User: The target is the protein YrdA from Spirochaetales: MIAGYNGTQPTIGRHCYVAPTADIIGDAKLGDGVGIWFHATLRADVNSITIGEQTNIQDNCVLHVTKAQALAVGKRCTIGHGAILHACTIEDDCLIGMGSIVLDGSHIGTQCLVGAGSVVPPNKTYPPHSLIIGSPARAIRQLTEEELLHMKQNTLEYWHFGVDLCEGRQTIG
The starting antibody Fv is: VH: QVQLQESGPGLVKPSETLSLTCTVSGFSVIIAMWHWVRQAPGKGLEWLGVINGSGLDIYNTPFTSRLTISVDTSKNQFSLKLSSVTAADTAVYYCARFRRRVLDHWGQGTLVTVSS VL: EIVLTQSPDFQSVTPKEKVTITCRASQSVGNRYHWYQQKPDQSPKLLIKHASTLESGIPSRFSGSGSGTDFTLTINSLEAEDAATYYCQQSKNFPATFGQGTKLEIK

Co-folded model of the target and the binder:
């Protein structure tokens, strides 16, 4: 369902795939080539959600805000299955691992990888190129060139699949 | 029908920049991934890099310092620039469409010779 | 980087023979293998995709098999027009590497 909240409608860029079972509510702004997958919920009721171009929000993700803090996800990010993003900032080119939780006021720098199942505590800032793992999550090292390449490849693959669905070159059903 | 056509100078001097354009017809450059592949005379195929319609690119490791791939959505084209060329860069250069995880359409190729 | 090694590098064959070309990957690529045919002075042509799926318009004498690290291209009854160089490629990881090629010539 794509719906407004108190007179504010979602804004969806060109060539986006929005799954039929996704919910996008209120002040949600999606850049071009964004993919929102099955059963993802973007609830921008009390503040804004911004998703940068070519970012994919995978199945069962939950994105929400507070009155005080918006949610911003940068360009070319992958938000893995079942991740929970709450009132945080994720810069460009990040991979947020499946099942992870990124809490209020946290700031993930460019080209970071948050390991699957990690819990990023509130109000913590992580420098660019970090491998971030644990509960509570810590930056344990810098990513290798090979890891950064695999992250870019994952983004390209999801972008490609989403664009094909959006353009009707692939079908579900 | 999708068609890809490489174009550019056939002769480039050493140390200069090799510049090629692939013109895509019958399909939008915005909605696929686009590859450059080359083949030196008598040699095999060498993958150079890929770009998507929005400019996200990945280059083969030996070329990361010399290669730039770009896309021009207004002209429905994508292009290659390879700087500081030597005779080892003499090859037939192919552009190709990547779809469903495979290169399904190729251009005719264009020979670029690096010579004084 | 995933290295693809083809065997043989070259084979001289008689028409109507069965030809087998192998490709071995340095690590598993699942079914992300593809086969291309390149005739002299032509661009590569997609032959078999995803290990075993024949591209539309390709004769049924061509077949592909294998998974993981070891893949085979088979031409069951070679025709003269099949004289070409054959390349395997993987698309699981970038760089999307090619094998070194297998040249088939007609005796």
Where do they meet?

Model: The site centers on a helical stretch of the target from L149 to E167, flanked by loop residues such as H15, Q54 and R76. CDR-H1 and CDR-H2 cover the hydrophobic L156 and W159, CDR-H3 lies by E157 and H160, and CDR-L3 reaches Q153.

Antibody residues carry VH or VL here, and unprefixed residues belong to the target. Numbering runs sequentially along each chain. All structures and binding changes are computational predictions, not observations.

User: What does VH I58D do in CDR-H2?

Model: VH I58D comes out far behind in the prediction. The isoleucine rests against L149, K152, Q153 and L156. The variant cannot be placed reliably, so its contacts are unknown, but a short, charged side chain probably suits those two leucines poorly. The starting design remains the parent sequence, the best so far, on which each step builds.

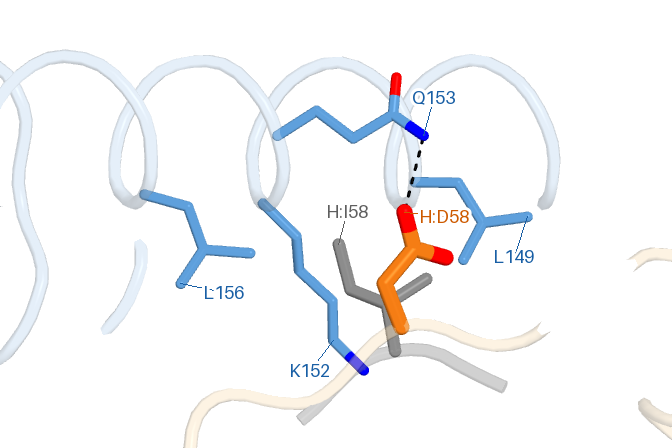
VH I58D is shown with the old side chain in gray, the new one in orange, and target residues L149, K152, Q153 and L156 in blue. Each close-up shows one of several predicted models, with close polar atoms joined by dashes; the discussion ignores those that don't recur across predictions.

User: And the opposite charge, VH I58K?

Model: The calculation strongly disfavors VH I58K too, again without a dependable pose. Since both charges fare badly, the likely problem is replacing a hydrophobic contact with a group that prefers water.

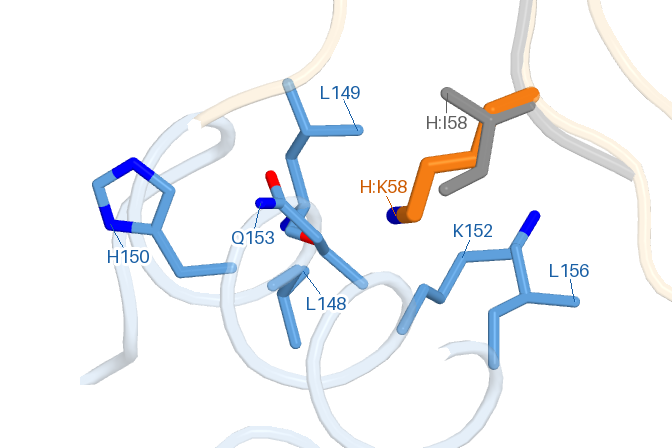
VH I58K is laid onto the parent's pose, near L149, K152, Q153 and L156.

User: What about VH N52I in the same loop?

Model: VH N52I falls far behind in the prediction. The asparagine hydrogen-bonds to Q54 while lying against L156 and W159. No trustworthy pose emerges for the variant, but isoleucine's side chain cannot make that bond, and its branched shape may fit poorly.

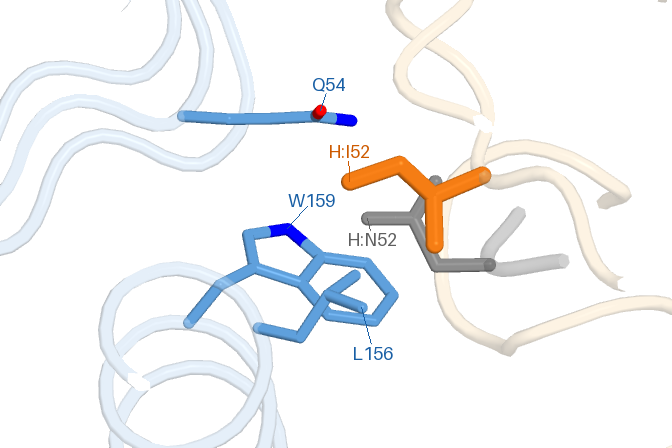
VH N52I appears with Q54, L156 and W159.

User: How does VH V50L fare?

Model: VH V50L is disfavored by the calculation. Either residue at this CDR-H2 position only grazes L156, but the variant loses the contact between VH I58 and Q153. The larger leucine may nudge its neighbors without adding useful contact itself.

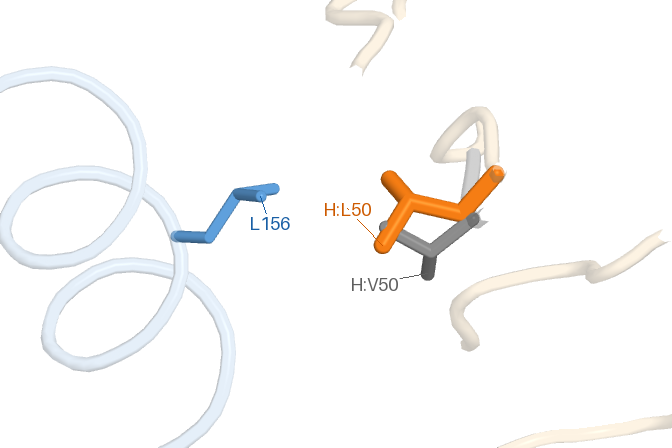
VH V50L is drawn beside L156.

User: What happens with VL F94M in CDR-L3?

Model: VL F94M comes out ahead in the prediction and enters the parent sequence. Phenylalanine touches Q153 and makes a backbone hydrogen bond to it, while methionine keeps only the packing. The contacts do not explain the gain, though a flexible side chain may settle more easily against the helix.

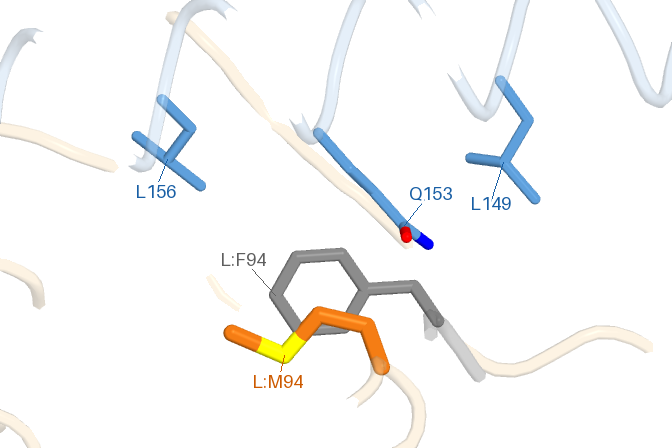
VL F94M is shown with L149, Q153 and L156.

User: And VH I31L in CDR-H1?

Model: VH I31L comes out about level, so the parent sequence stays. Leucine keeps the contacts with H15 and V163 and drops the one with E167, which suggests that contact contributes little.

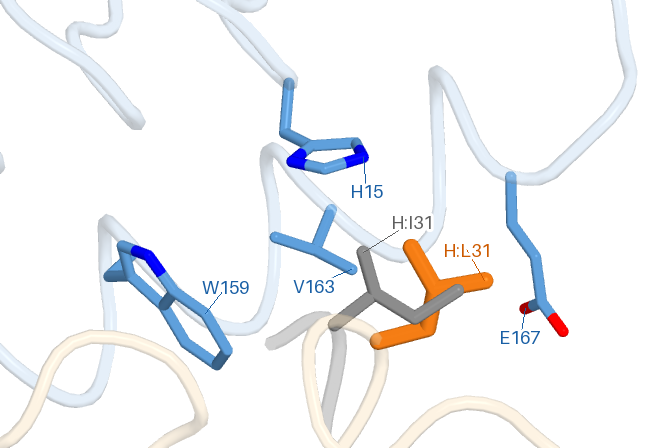
VH I31L appears among H15, W159, V163 and E167.

User: What does VH S54L change?

Model: The calculation favors VH S54L, and the mutation is carried forward. In CDR-H2, serine touches only Q54, whereas leucine also reaches D32 and adds a backbone hydrogen bond to Q54. Elsewhere, a backbone hydrogen bond forms from VL K92 to Q153, and one from VH R101 to H160 disappears. Fuller coverage of the target's loops plausibly explains the gain, since even polar residues offer surface to pack against.

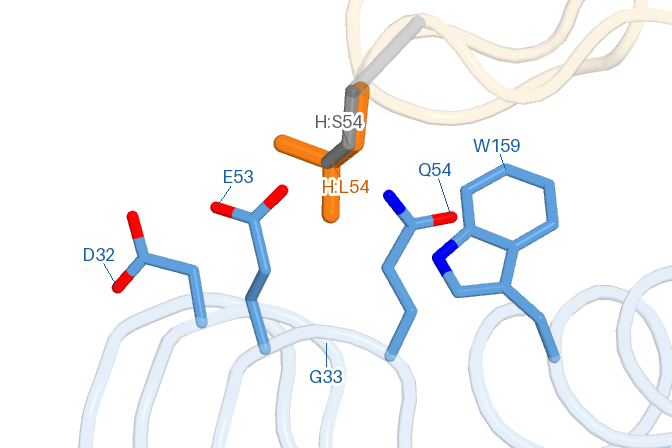
VH S54L is drawn with D32, G33, E53, Q54 and W159.

User: How about VH D57N, nearby in CDR-H2?

Model: VH D57N leaves the prediction essentially unchanged and is not kept. The backbone hydrogen bond to K152 survives, but the salt bridge to it goes, as does the contact between VH L56 and R76. That charge pair may be worth little, as is common when water competes for both partners.

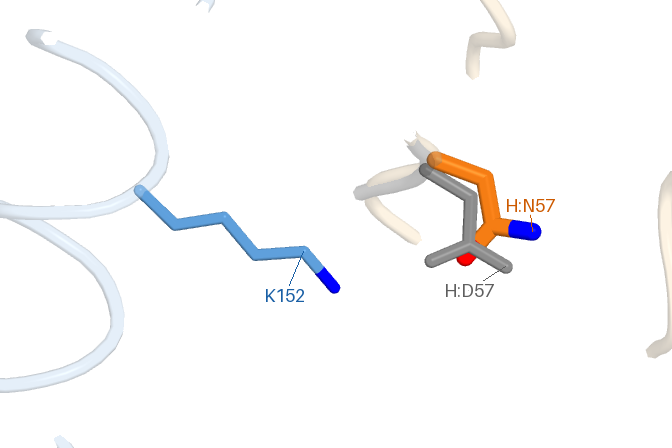
VH D57N is shown beside K152.

User: What follows from VH I30P in CDR-H1?

Model: VH I30P roughly ties with the parent sequence, which stays as it is. Isoleucine leans on H15, while proline only brushes H15 and W159. Close packing here seems dispensable.

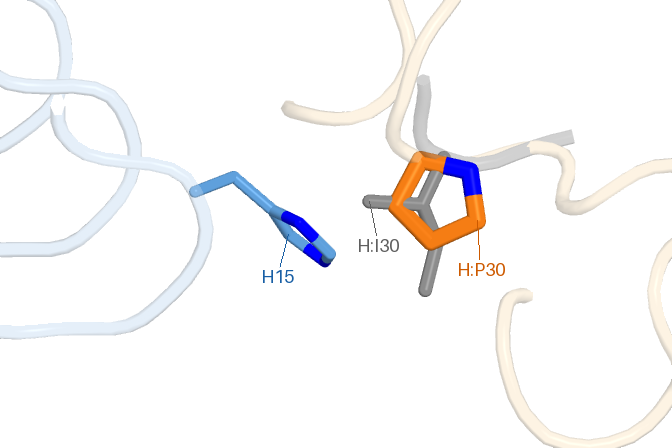
VH I30P appears next to H15.

User: And the charge reversal VH R100E in CDR-H3?

Model: VH R100E is neither favored nor disfavored, and arginine stays. The arginine makes a backbone hydrogen bond to H160, and it both touches R169 and hydrogen-bonds to that residue's backbone. Glutamate merely skims H160, and the bond from VL K92 to Q153 is lost too. The contacts do not explain why these losses cost so little.

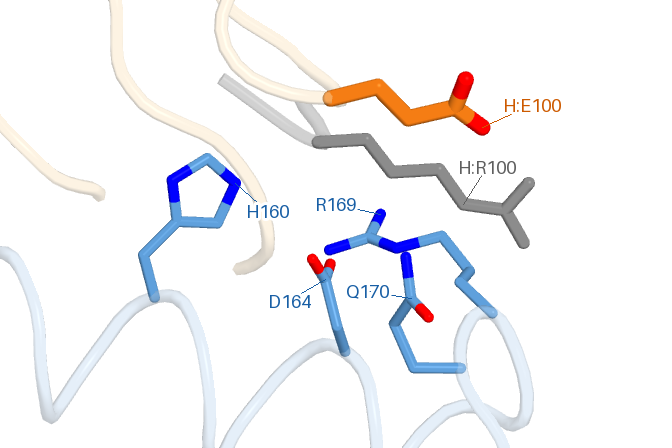
VH R100E is drawn with H160, D164, R169 and Q170.

User: What does VL P95L do in CDR-L3?

Model: VL P95L comes out ahead in the prediction and joins the parent sequence. Proline has no consistent target contact, and leucine hardly reaches Q153, so the effect is probably indirect. Replacing the rigid proline may let the loops resettle.

VH R99 gains a salt bridge with E167, VH R101 regains its backbone hydrogen bond to H160, and VL M94 now meets E157. In exchange, hydrogen bonds from VH I31 and VH R100 to R169 vanish, along with the one from VL K92 to Q153.

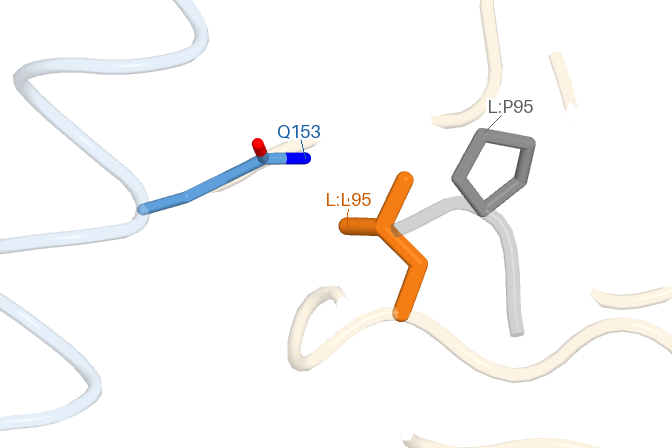
VL P95L is shown near Q153.

User: How does VH I58Q compare?

Model: VH I58Q lands behind the parent sequence in the prediction. Glutamine touches the same L149, K152 and Q153 as isoleucine, so the difference presumably lies in chemistry: a polar amide is a poorer partner for leucine and for the hydrocarbon stem of lysine.

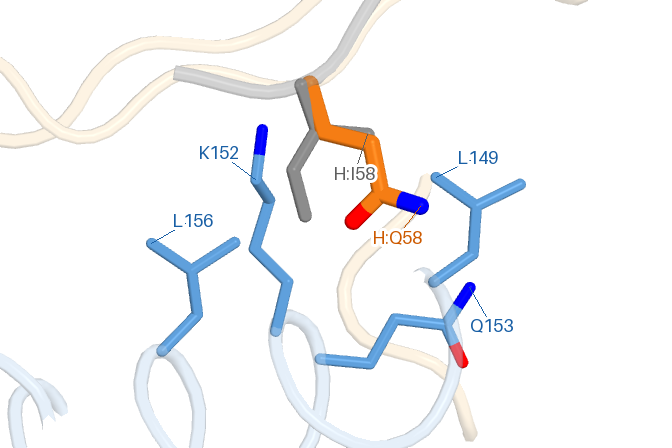
VH I58Q appears with L149, K152, Q153 and L156.

User: And VH I58L?

Model: VH I58L comes out about even and is not adopted. Leucine keeps K152 and Q153 and trades L149 for L156, while the salt bridge from VH R99 to E167 is lost. Set beside aspartate, lysine and glutamine, this suggests that hydrophobic character matters more here than exact shape.

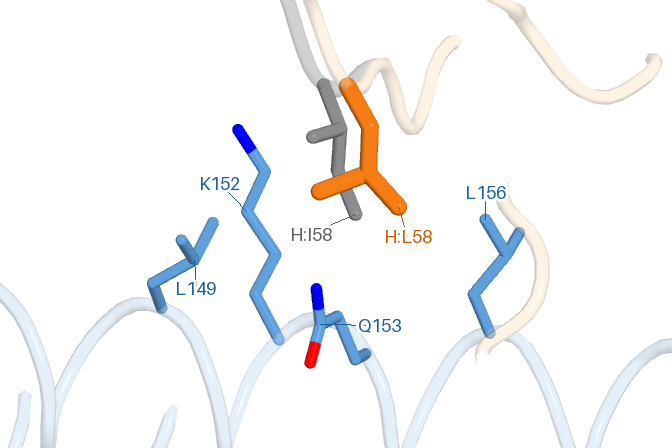
VH I58L is drawn against L149, K152, Q153 and L156.

User: What about VH M33L in CDR-H1?

Model: The calculation shows no clear preference for VH M33L, so methionine stays. Both side chains lie against L156, W159 and H160, and this patch apparently accepts either medium-sized hydrophobic residue.

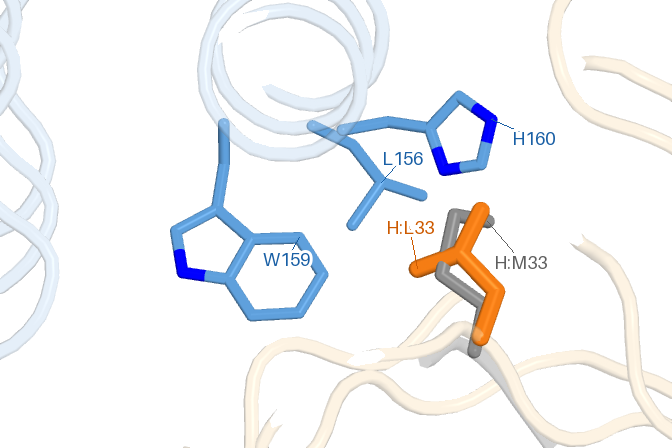
VH M33L is shown with L156, W159 and H160.

User: What happens with VH N52T?

Model: VH N52T is disfavored by the calculation. Threonine keeps the hydrogen bond to Q54 and the contacts with L156 and W159, and VH I58 and VL M94 even gain contact with L156, so the contacts do not account for the loss. Threonine and isoleucine both branch close to the backbone, which may be awkward here. Threonine's retained hydrogen bond could explain its smaller setback.

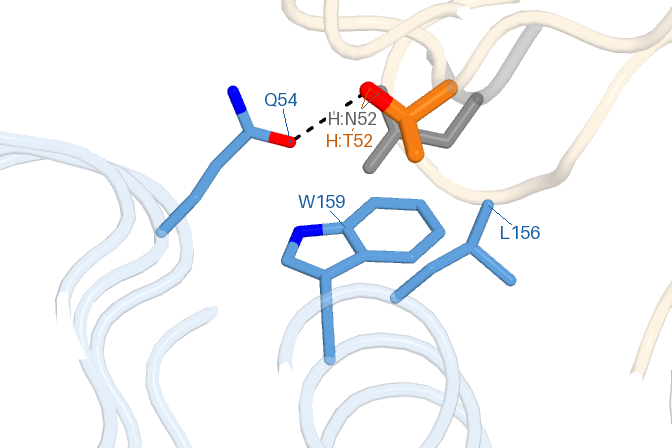
VH N52T appears beside Q54, L156 and W159.

User: Which design ranks best overall?

Model: The one carrying VH S54L, VL F94M and VL P95L comes out far ahead of the start in the prediction, with a confidently modelled interface.

Its sequence is: VH: QVQLQESGPGLVKPSETLSLTCTVSGFSVIIAMWHWVRQAPGKGLEWLGVINGLGLDIYNTPFTSRLTISVDTSKNQFSLKLSSVTAADTAVYYCARFRRRVLDHWGQGTLVTVSS VL: EIVLTQSPDFQSVTPKEKVTITCRASQSVGNRYHWYQQKPDQSPKLLIKHASTLESGIPSRFSGSGSGTDFTLTINSLEAEDAATYYCQQSKNMLATFGQGTKLEIK

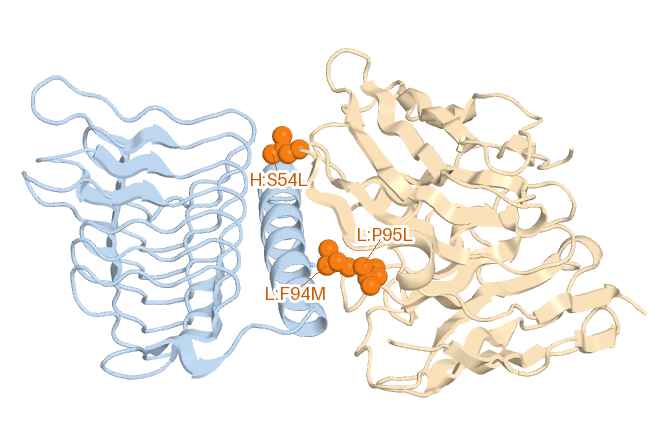
The whole final complex has the target in pale blue, the antibody in pale orange, and the side chains that differ from the start as orange spheres.

User: What does this target want from a binder?

Model: The predictions favor an interface anchored by CDR-H2: isoleucine or leucine at VH 58 against the helix, asparagine at VH 52 bonding to Q54 beside L156 and W159, and leucine over serine at VH 54, reaching D32. Methionine or leucine at VH 33 covers the central hydrophobic patch. In CDR-L3 they favor methionine at VL 94 and leucine at VL 95, the latter probably acting indirectly.

The arginines VH R99 and VH R101 pair with E167 and E157 in the model, though no step tests them directly. VH 30, 31, 57 and 100 each tolerate the one mutation tried. The predictions argue against charged or polar side chains at VH 58, isoleucine or threonine at VH 52, and enlarging VH V50 to leucine.